Biochemist: The target is a bacterial DUF1844 domain-containing protein: MSEEEQARIREEEAARRAAAAEAAAEARSTGPEAPLPEITFTAFIISLTSSAFIHLGDMPDPATGEIHKNLPLAKQTIDLLGLLREKTRNNLAEEEEKLFDHLLYDLRMRYVKETR

The starting minibinder is: EDVIDEIYDFQRLLGRFRKRLKEERDEETLREVFEEMIEYFRNNGYDTLAELAEGVKPEELEDFDALDEGDIRNFFRYFYFQFLYALAERQSQ

Here is the predicted structure of the unmutated complex.
Amino acid sequence: MSEEEQARIREEEAARRAAAAEAAAEARSTGPEAPLPEITFTAFIISLTSSAFIHLGDMPDPATGEIHKNLPLAKQTIDLLGLLREKTRNNLAEEEEKLFDHLLYDLRMRYVKETR
Amino acid sequence: EDVIDEIYDFQRLLGRFRKRLKEERDEETLREVFEEMIEYFRNNGYDTLAELAEGVKPEELEDFDALDEGDIRNFFRYFYFQFLYALAERQSQ
């Protein structure tokens, strides 16, 4: 097989991959047209809690599946949750308070275990 | 159950899907992953998420064999955040 024939085959494969990637990207951009979930304070807190556990190394990054421990960032995220808990004093429903206190307790306990 | 335990359970499911798609990234495997995810959502009372996942038609799955690693990561990131929102909605009921 000549060098020119090999180069042509590689170019054709690259072009097919580029076209396929474009089609996949377009399909995904028109993918879930379902209504966006309602943004709530509870969703925000759970999302930050999830991030803190990922930074602790307790949960993998959901996109890659890799463990990326980052204790300084975990502490910052937990401290942010602590600040939010204080700033929301007397402004949360009872169920929101109970959940928030539970999550913050678990995060703090896990952080202490990780830094022993 | 506990919110944190629910997140761990879903992360374990995503881990299994990730492993299967890393080993065999093809239309059939992706369809099986979607079907298993739909069953998980239904068995655990996440009906809105099950409907969302069912919206991915089998014919559209035939176009997924060209997906690269970035596309797969976006797929998992999308459903992970959808799961967190659904979990949060459950807490307010």

All structures and binding effects here are computed, with no experimental test.

How would you characterise the impact of the binder mutations R12N and L52E on the bound state?

Structural biologist: It is predicted to be essentially unaltered, so the starting sequence remains the working design. Neither residue at position 12, in helix 1, touches the target steadily. L52, in helix 3, rests on target P32, while glutamate only grazes target A34, suggesting that the proline contact is dispensable.

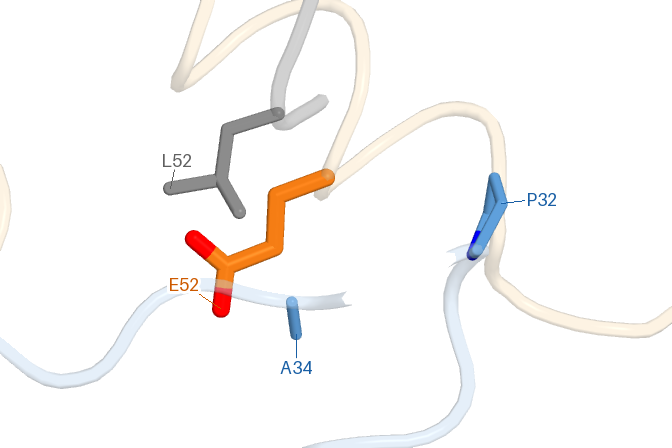
L52E near target P32 and A34, with the old side chain gray, the new one orange and target residues blue. Throughout, dashed lines are the polar contacts of just the one model drawn; a bond that most other predictions lack is treated as absent in the text.

Biochemist: Suppose I4T and R77A were present. Would this become a poorer binder?

Structural biologist: Yes, a far poorer one is predicted, with no reliable placement on the target. I4, in helix 1, sits against target F53, L103 and D106, and R77, in helix 4, against target A63. Smaller, polar threonine probably suits that largely hydrophobic patch badly, but either mutation could be responsible.

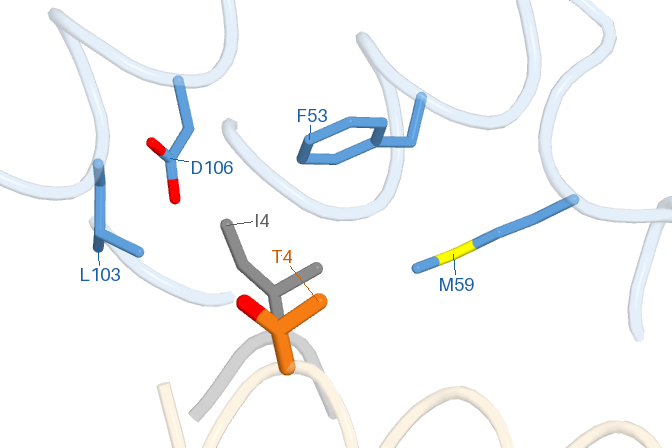
I4T, overlaid on the earlier pose, with target F53, M59, L103 and D106.

Biochemist: Is L52E alone a stronger or weaker binder than the working design?

Structural biologist: Neither, it is predicted to be about on par and is not kept. The binder shifts and position 52 loses target P32 without finding another partner, so that contact again seems to matter little.

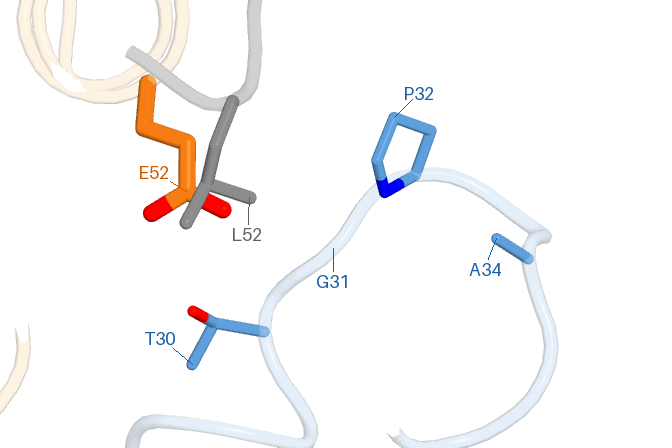
L52E with target T30, G31, P32 and A34.

Biochemist: What do Y8I and R73L do to the bound state?

Structural biologist: They greatly destabilise it in the prediction. Y8, in helix 1, lies against target D58 and M59, and R73, in helix 4, against target A63 and T64. The variant's position is too uncertain to read new contacts, and this round cannot separate the mutations.

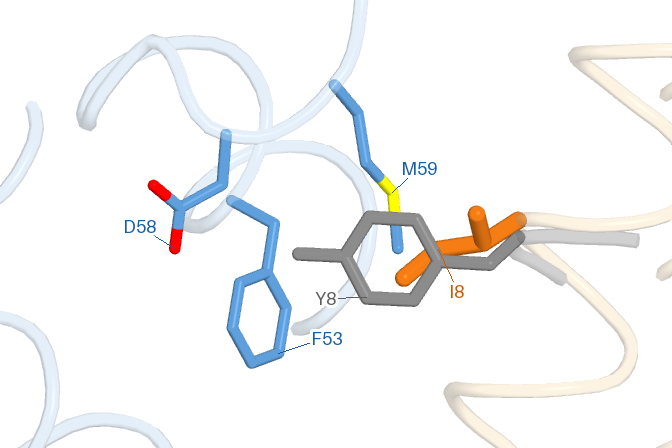
Y8I, overlaid on the earlier pose, with target F53, D58 and M59.

Biochemist: Would Q11A make this a poorer binder?

Structural biologist: No, a better one is predicted, and it becomes the working design. Q11, in helix 1, hydrogen bonds to the backbone of target P60, whereas alanine meets target M59. The binder shifts, bringing I4 onto target H102 and both I7 and Y8 onto target F53, though V3 leaves target I46 and R18 loses its bond to target P62. The small side chain may let the helix settle more snugly.

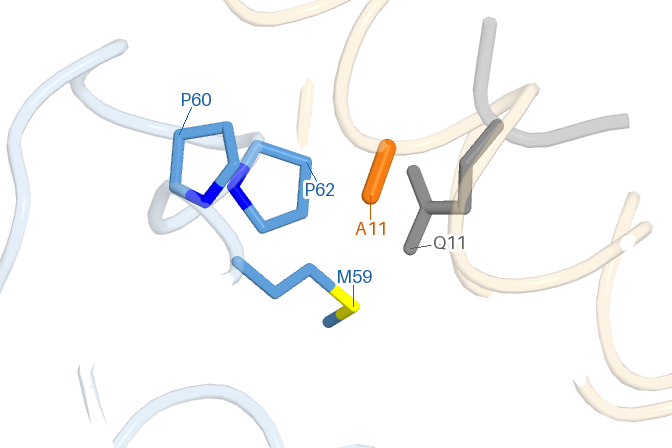
Q11A with target M59, P60 and P62.

Biochemist: Is the R18Y variant stronger or weaker than this working design?

Structural biologist: Weaker, by prediction. R18, in helix 1, runs along target loop residues A63, T64 and G65 and hydrogen bonds to the A63 backbone. Tyrosine keeps only the packing with A63 and T64. As the binder moves, its R12 and K22 also lose bonds to the backbone of target D58 and T64, respectively. Flexible arginine seems better suited to this loop.

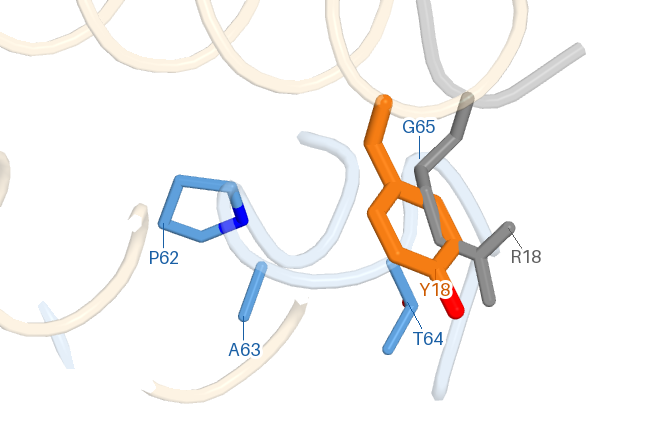
R18Y with target P62, A63, T64 and G65.

Biochemist: How do G15I and N74S affect the bound state?

Structural biologist: The modelled complex is destabilised. In helix 1, G15 only brushes target G65, while isoleucine presses on target P60. In helix 4, position 74 goes from no steady contact to skimming target A27. The binder shifts, with R12 losing target D58 and P60, and R18 leaving target G65 but bonding to target T64. Bulk at 15 may displace the helix, although it is not tested alone.

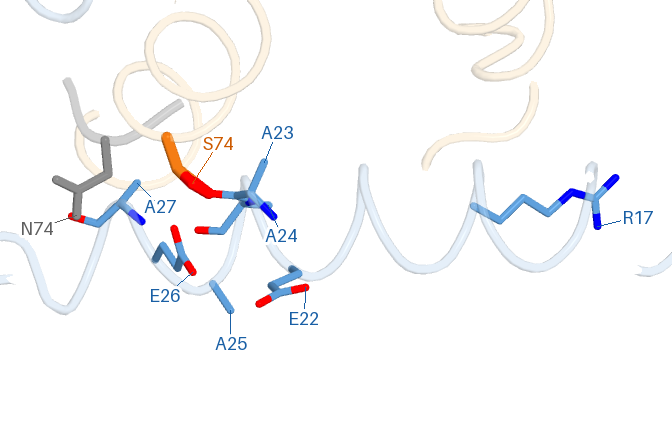
N74S with target R17 and E22 through A27.

Biochemist: Suppose Y8K were present. Would binding suffer?

Structural biologist: No, it is predicted to improve, and Y8K joins the working design. Tyrosine hydrogen bonds to target D58 and R110. Lysine retains the packing against target F53, D58 and M59 and forms a salt bridge with D58, which plausibly outweighs having the positive R110 nearby. Meanwhile, binder I7 trades target F53 for S50, and binder A66 reaches target R17.

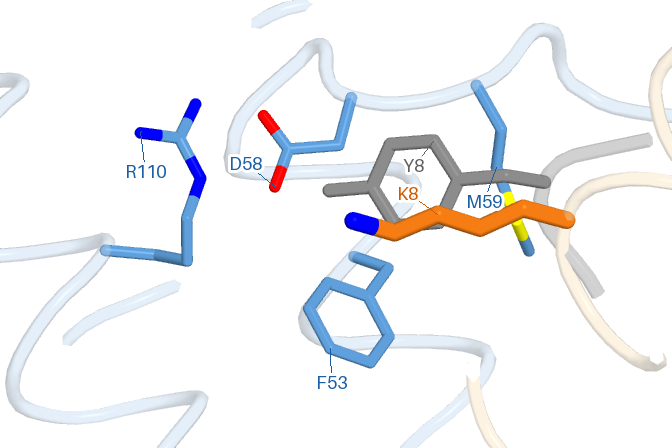
Y8K with target F53, D58, M59 and R110.

Biochemist: Does Q82M give a stronger or weaker binder?

Structural biologist: Neither, its predicted binding is comparable, so Q82 stays. In helix 4, methionine turns a glancing contact with target P37 into real packing. The shifted binder also puts F81 on target P37 and I39 and V3 on target L99, but A66 leaves target R17 and Y85 leaves target A43. These changes may cancel.

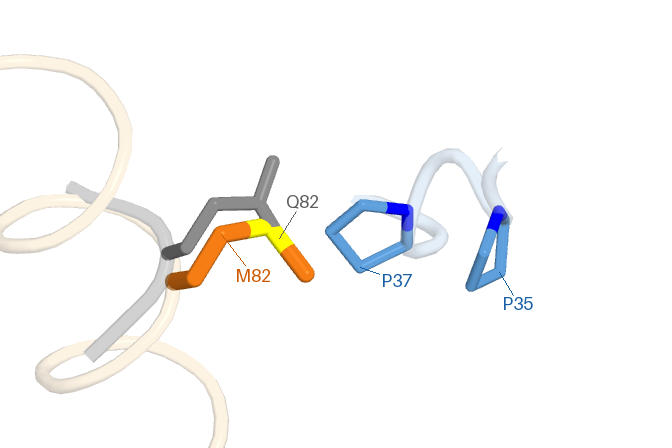
Q82M with target P35 and P37.

Biochemist: How would you characterise the impact of A11E on the bound state?

Structural biologist: It is severely destabilised in the prediction, with no trustworthy arrangement of the complex. Alanine tucks against target M59, and a longer, charged side chain would probably be costly to bury beside that methionine.

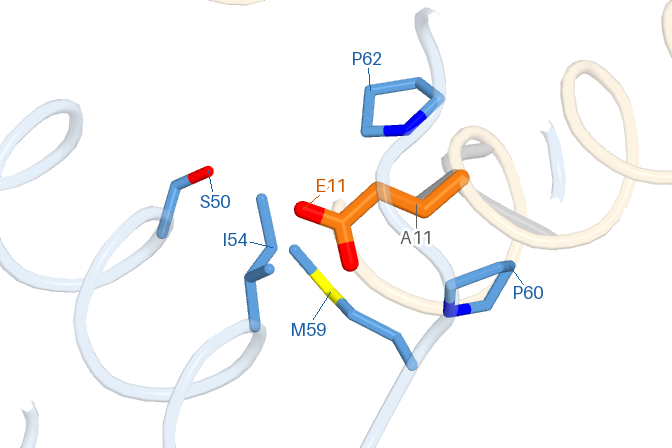
A11E, overlaid on the earlier pose, with target I54, M59, P60 and P62.

Biochemist: Would A11M with Q82V make a poorer binder?

Structural biologist: Yes, a much poorer one is expected. Methionine reaches beyond target M59 to I54, P60 and P62, while valine loses the faint contact with target P37. The binder moves, pulling I4 off target H102, I7 off target S50 and K8 off target F53. Q82V may contribute, but alanine outdoing glutamine, glutamate and now methionine suggests limited room at 11.

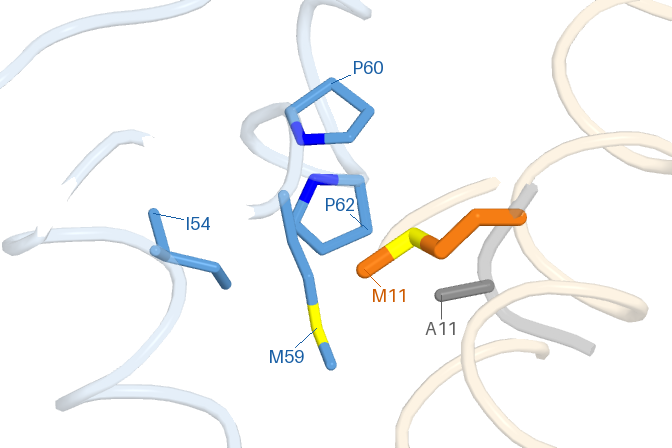
A11M with target I54, M59, P60 and P62.

Biochemist: Is the F76Y variant stronger or weaker than the working design?

Structural biologist: Weaker, as modelled. F76, in helix 4, lightly touches target P62 and A63, while tyrosine has no lasting contact. The binder shifts, and although Q82 gains target P37, R77 loses its packing with target A63, Y80 with target S50, and A66 with target R17. The contacts do not reveal why a hydroxyl causes this.

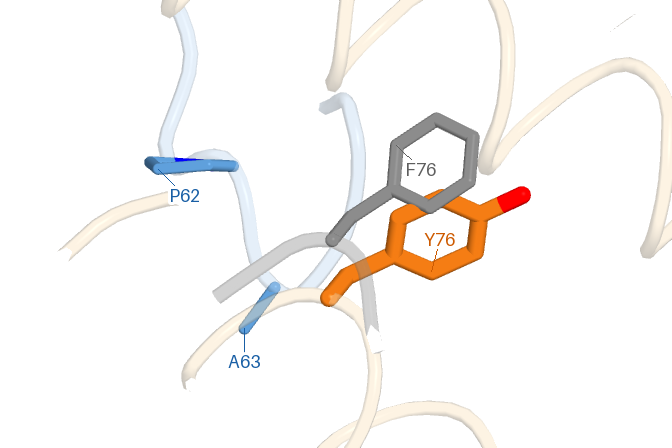
F76Y with target P62 and A63.

Biochemist: What does A66E do to the bound state?

Structural biologist: Its computed stability hardly changes, and the mutation is left out. This binder loop position loses target R17 while V3 gains target L99, so the loop contact looks nonessential.

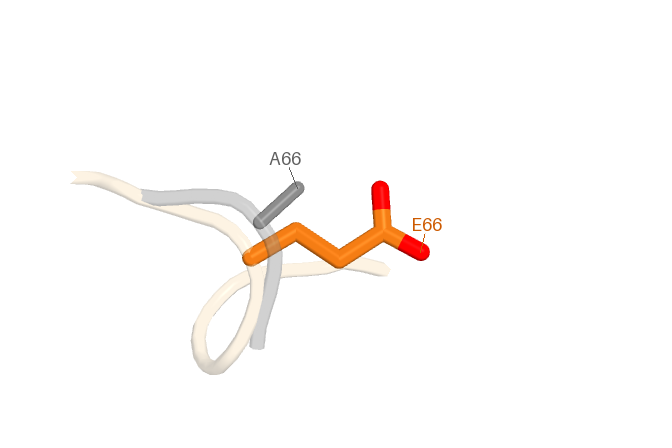
A66E, with the old binder overlaid on the new pose and no target residue near enough to draw.

Biochemist: Suppose R73E and Y80H were present. Would the binder be poorer?

Structural biologist: No, it is predicted to be better, and both enter the working design. Glutamate keeps target A63 but lets go of T64. Histidine, also in helix 4, preserves tyrosine's hydrogen bond to target S50 and its contact with target P62. Binder L84 now meets target S50, L87 meets target I46, and K19 meets target G65. A smaller ring may let helix 4 approach more closely, but neither mutation can be credited separately.

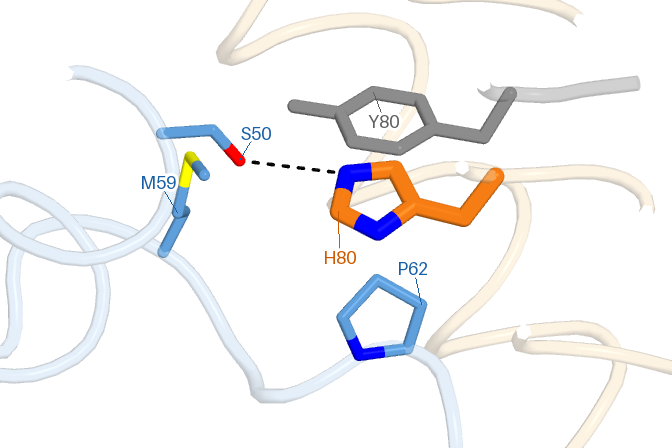
Y80H with target S50, M59 and P62.

Biochemist: Is the K19R variant a stronger or weaker binder?

Structural biologist: Neither, it is predicted to be about level, so K19 stays. Both side chains reach from helix 1 to target G65. Arginine adds a hydrogen bond to its backbone, perhaps worth little in competition with water.

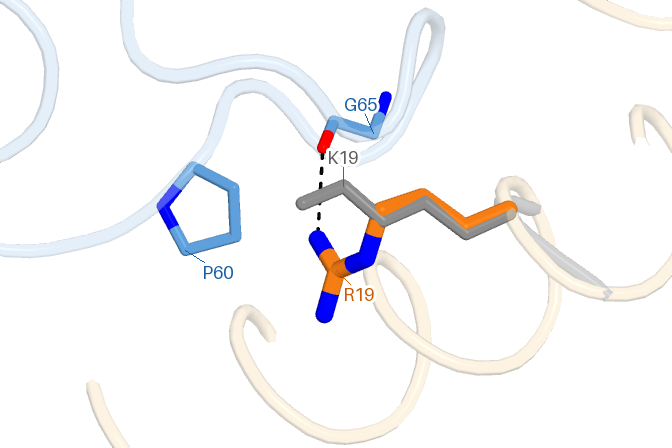
K19R, with the old binder overlaid on the new pose, beside target P60 and G65.

Biochemist: How does K8P affect the bound state?

Structural biologist: The prediction is strong destabilisation, with no well-defined binding position. Proline cannot replace lysine's salt bridge to target D58 and is unlikely to match its packing against target F53 and M59. Lacking a backbone amide hydrogen, it may also distort helix 1.

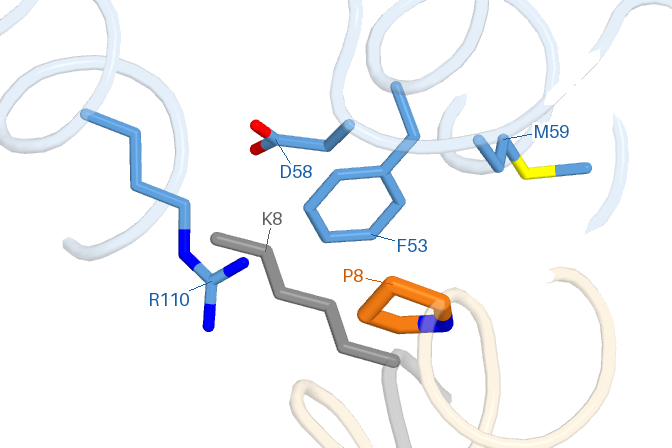
K8P with target F53, D58, M59 and R110.

Biochemist: Would R77F with A88W make this a poorer binder?

Structural biologist: Yes, far poorer by prediction, and the variant cannot be placed with confidence. R77 normally leans on target A63, and A88, further along helix 4, fits against target T42 and A43. Tryptophan could well be too large there, though R77F may share the blame.

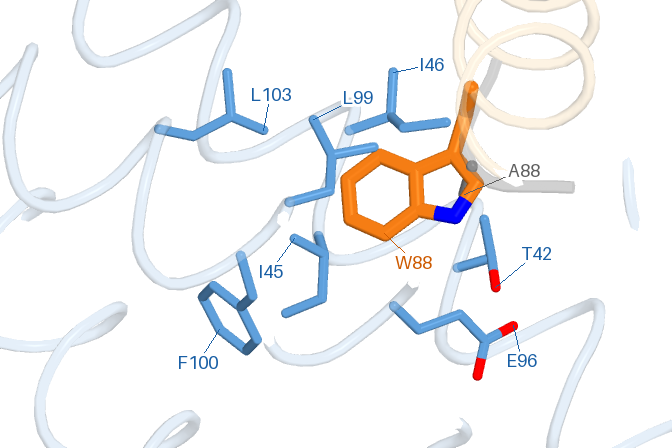
A88W with target T42, I45, I46, L99 and F100.

Biochemist: Is the variant with L52E and F81Q stronger or weaker than the working design?

Structural biologist: Neither, similar binding is expected, and the pair is not retained. Position 52 has no steady partner before or after. F81, in helix 4, just brushes target P37, whereas glutamine hydrogen bonds to target S47, and a shift returns binder Y85 to target A43. The added contacts bring no evident benefit.

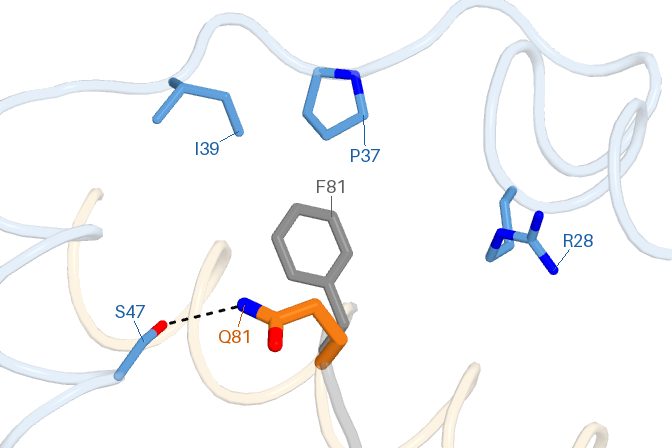
F81Q with target R28, P37, I39 and S47.

Biochemist: Which design comes out best overall?

Structural biologist: The one carrying Y8K, Q11A, R73E and Y80H, predicted to bind far better than the start: EDVIDEIKDFARLLGRFRKRLKEERDEETLREVFEEMIEYFRNNGYDTLAELAEGVKPEELEDFDALDEGDIENFFRYFHFQFLYALAERQSQ

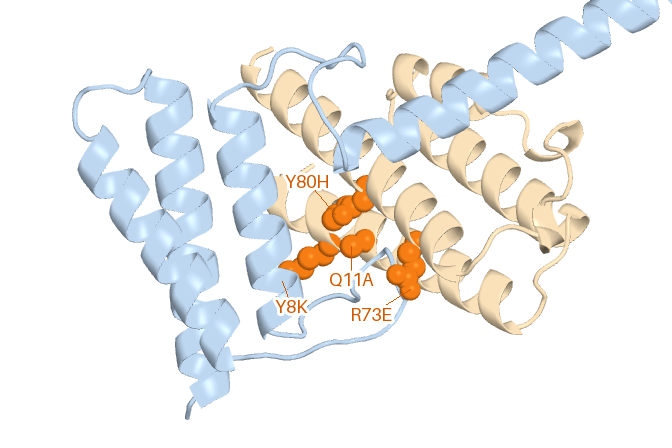
The whole final complex, with the target pale blue, the binder pale orange and side chains that differ from the start as orange spheres.

Biochemist: So what does this target want from a binder?

Structural biologist: The predictions favor an interface carried by helices 1 and 4. Helix 1 offers hydrophobic I4 to target F53 and L103, and I7 to target I46 and M59. It does best with lysine at 8 to pair with target D58, a small alanine at 11 against target M59, and arginine at 18 to bond with the target loop's backbone, alongside R12 and K22.

On helix 4, they favor H80 bonding to target S50, in combination with E73, and phenylalanine over tyrosine at 76. Leucines at 84 and 87 cover target I46, and the small A88 fits against target T42 and A43.

They argue against proline at 8, long or charged side chains at 11, and tyrosine at 18. Polarity at 4, bulk at 15 or 88, replacing R77, and Y8I with R73L also look risky, though that evidence comes only from paired mutations. Changes at 19, 52, 66 and 81 make little predicted difference, and an extra contact is no guarantee of improvement.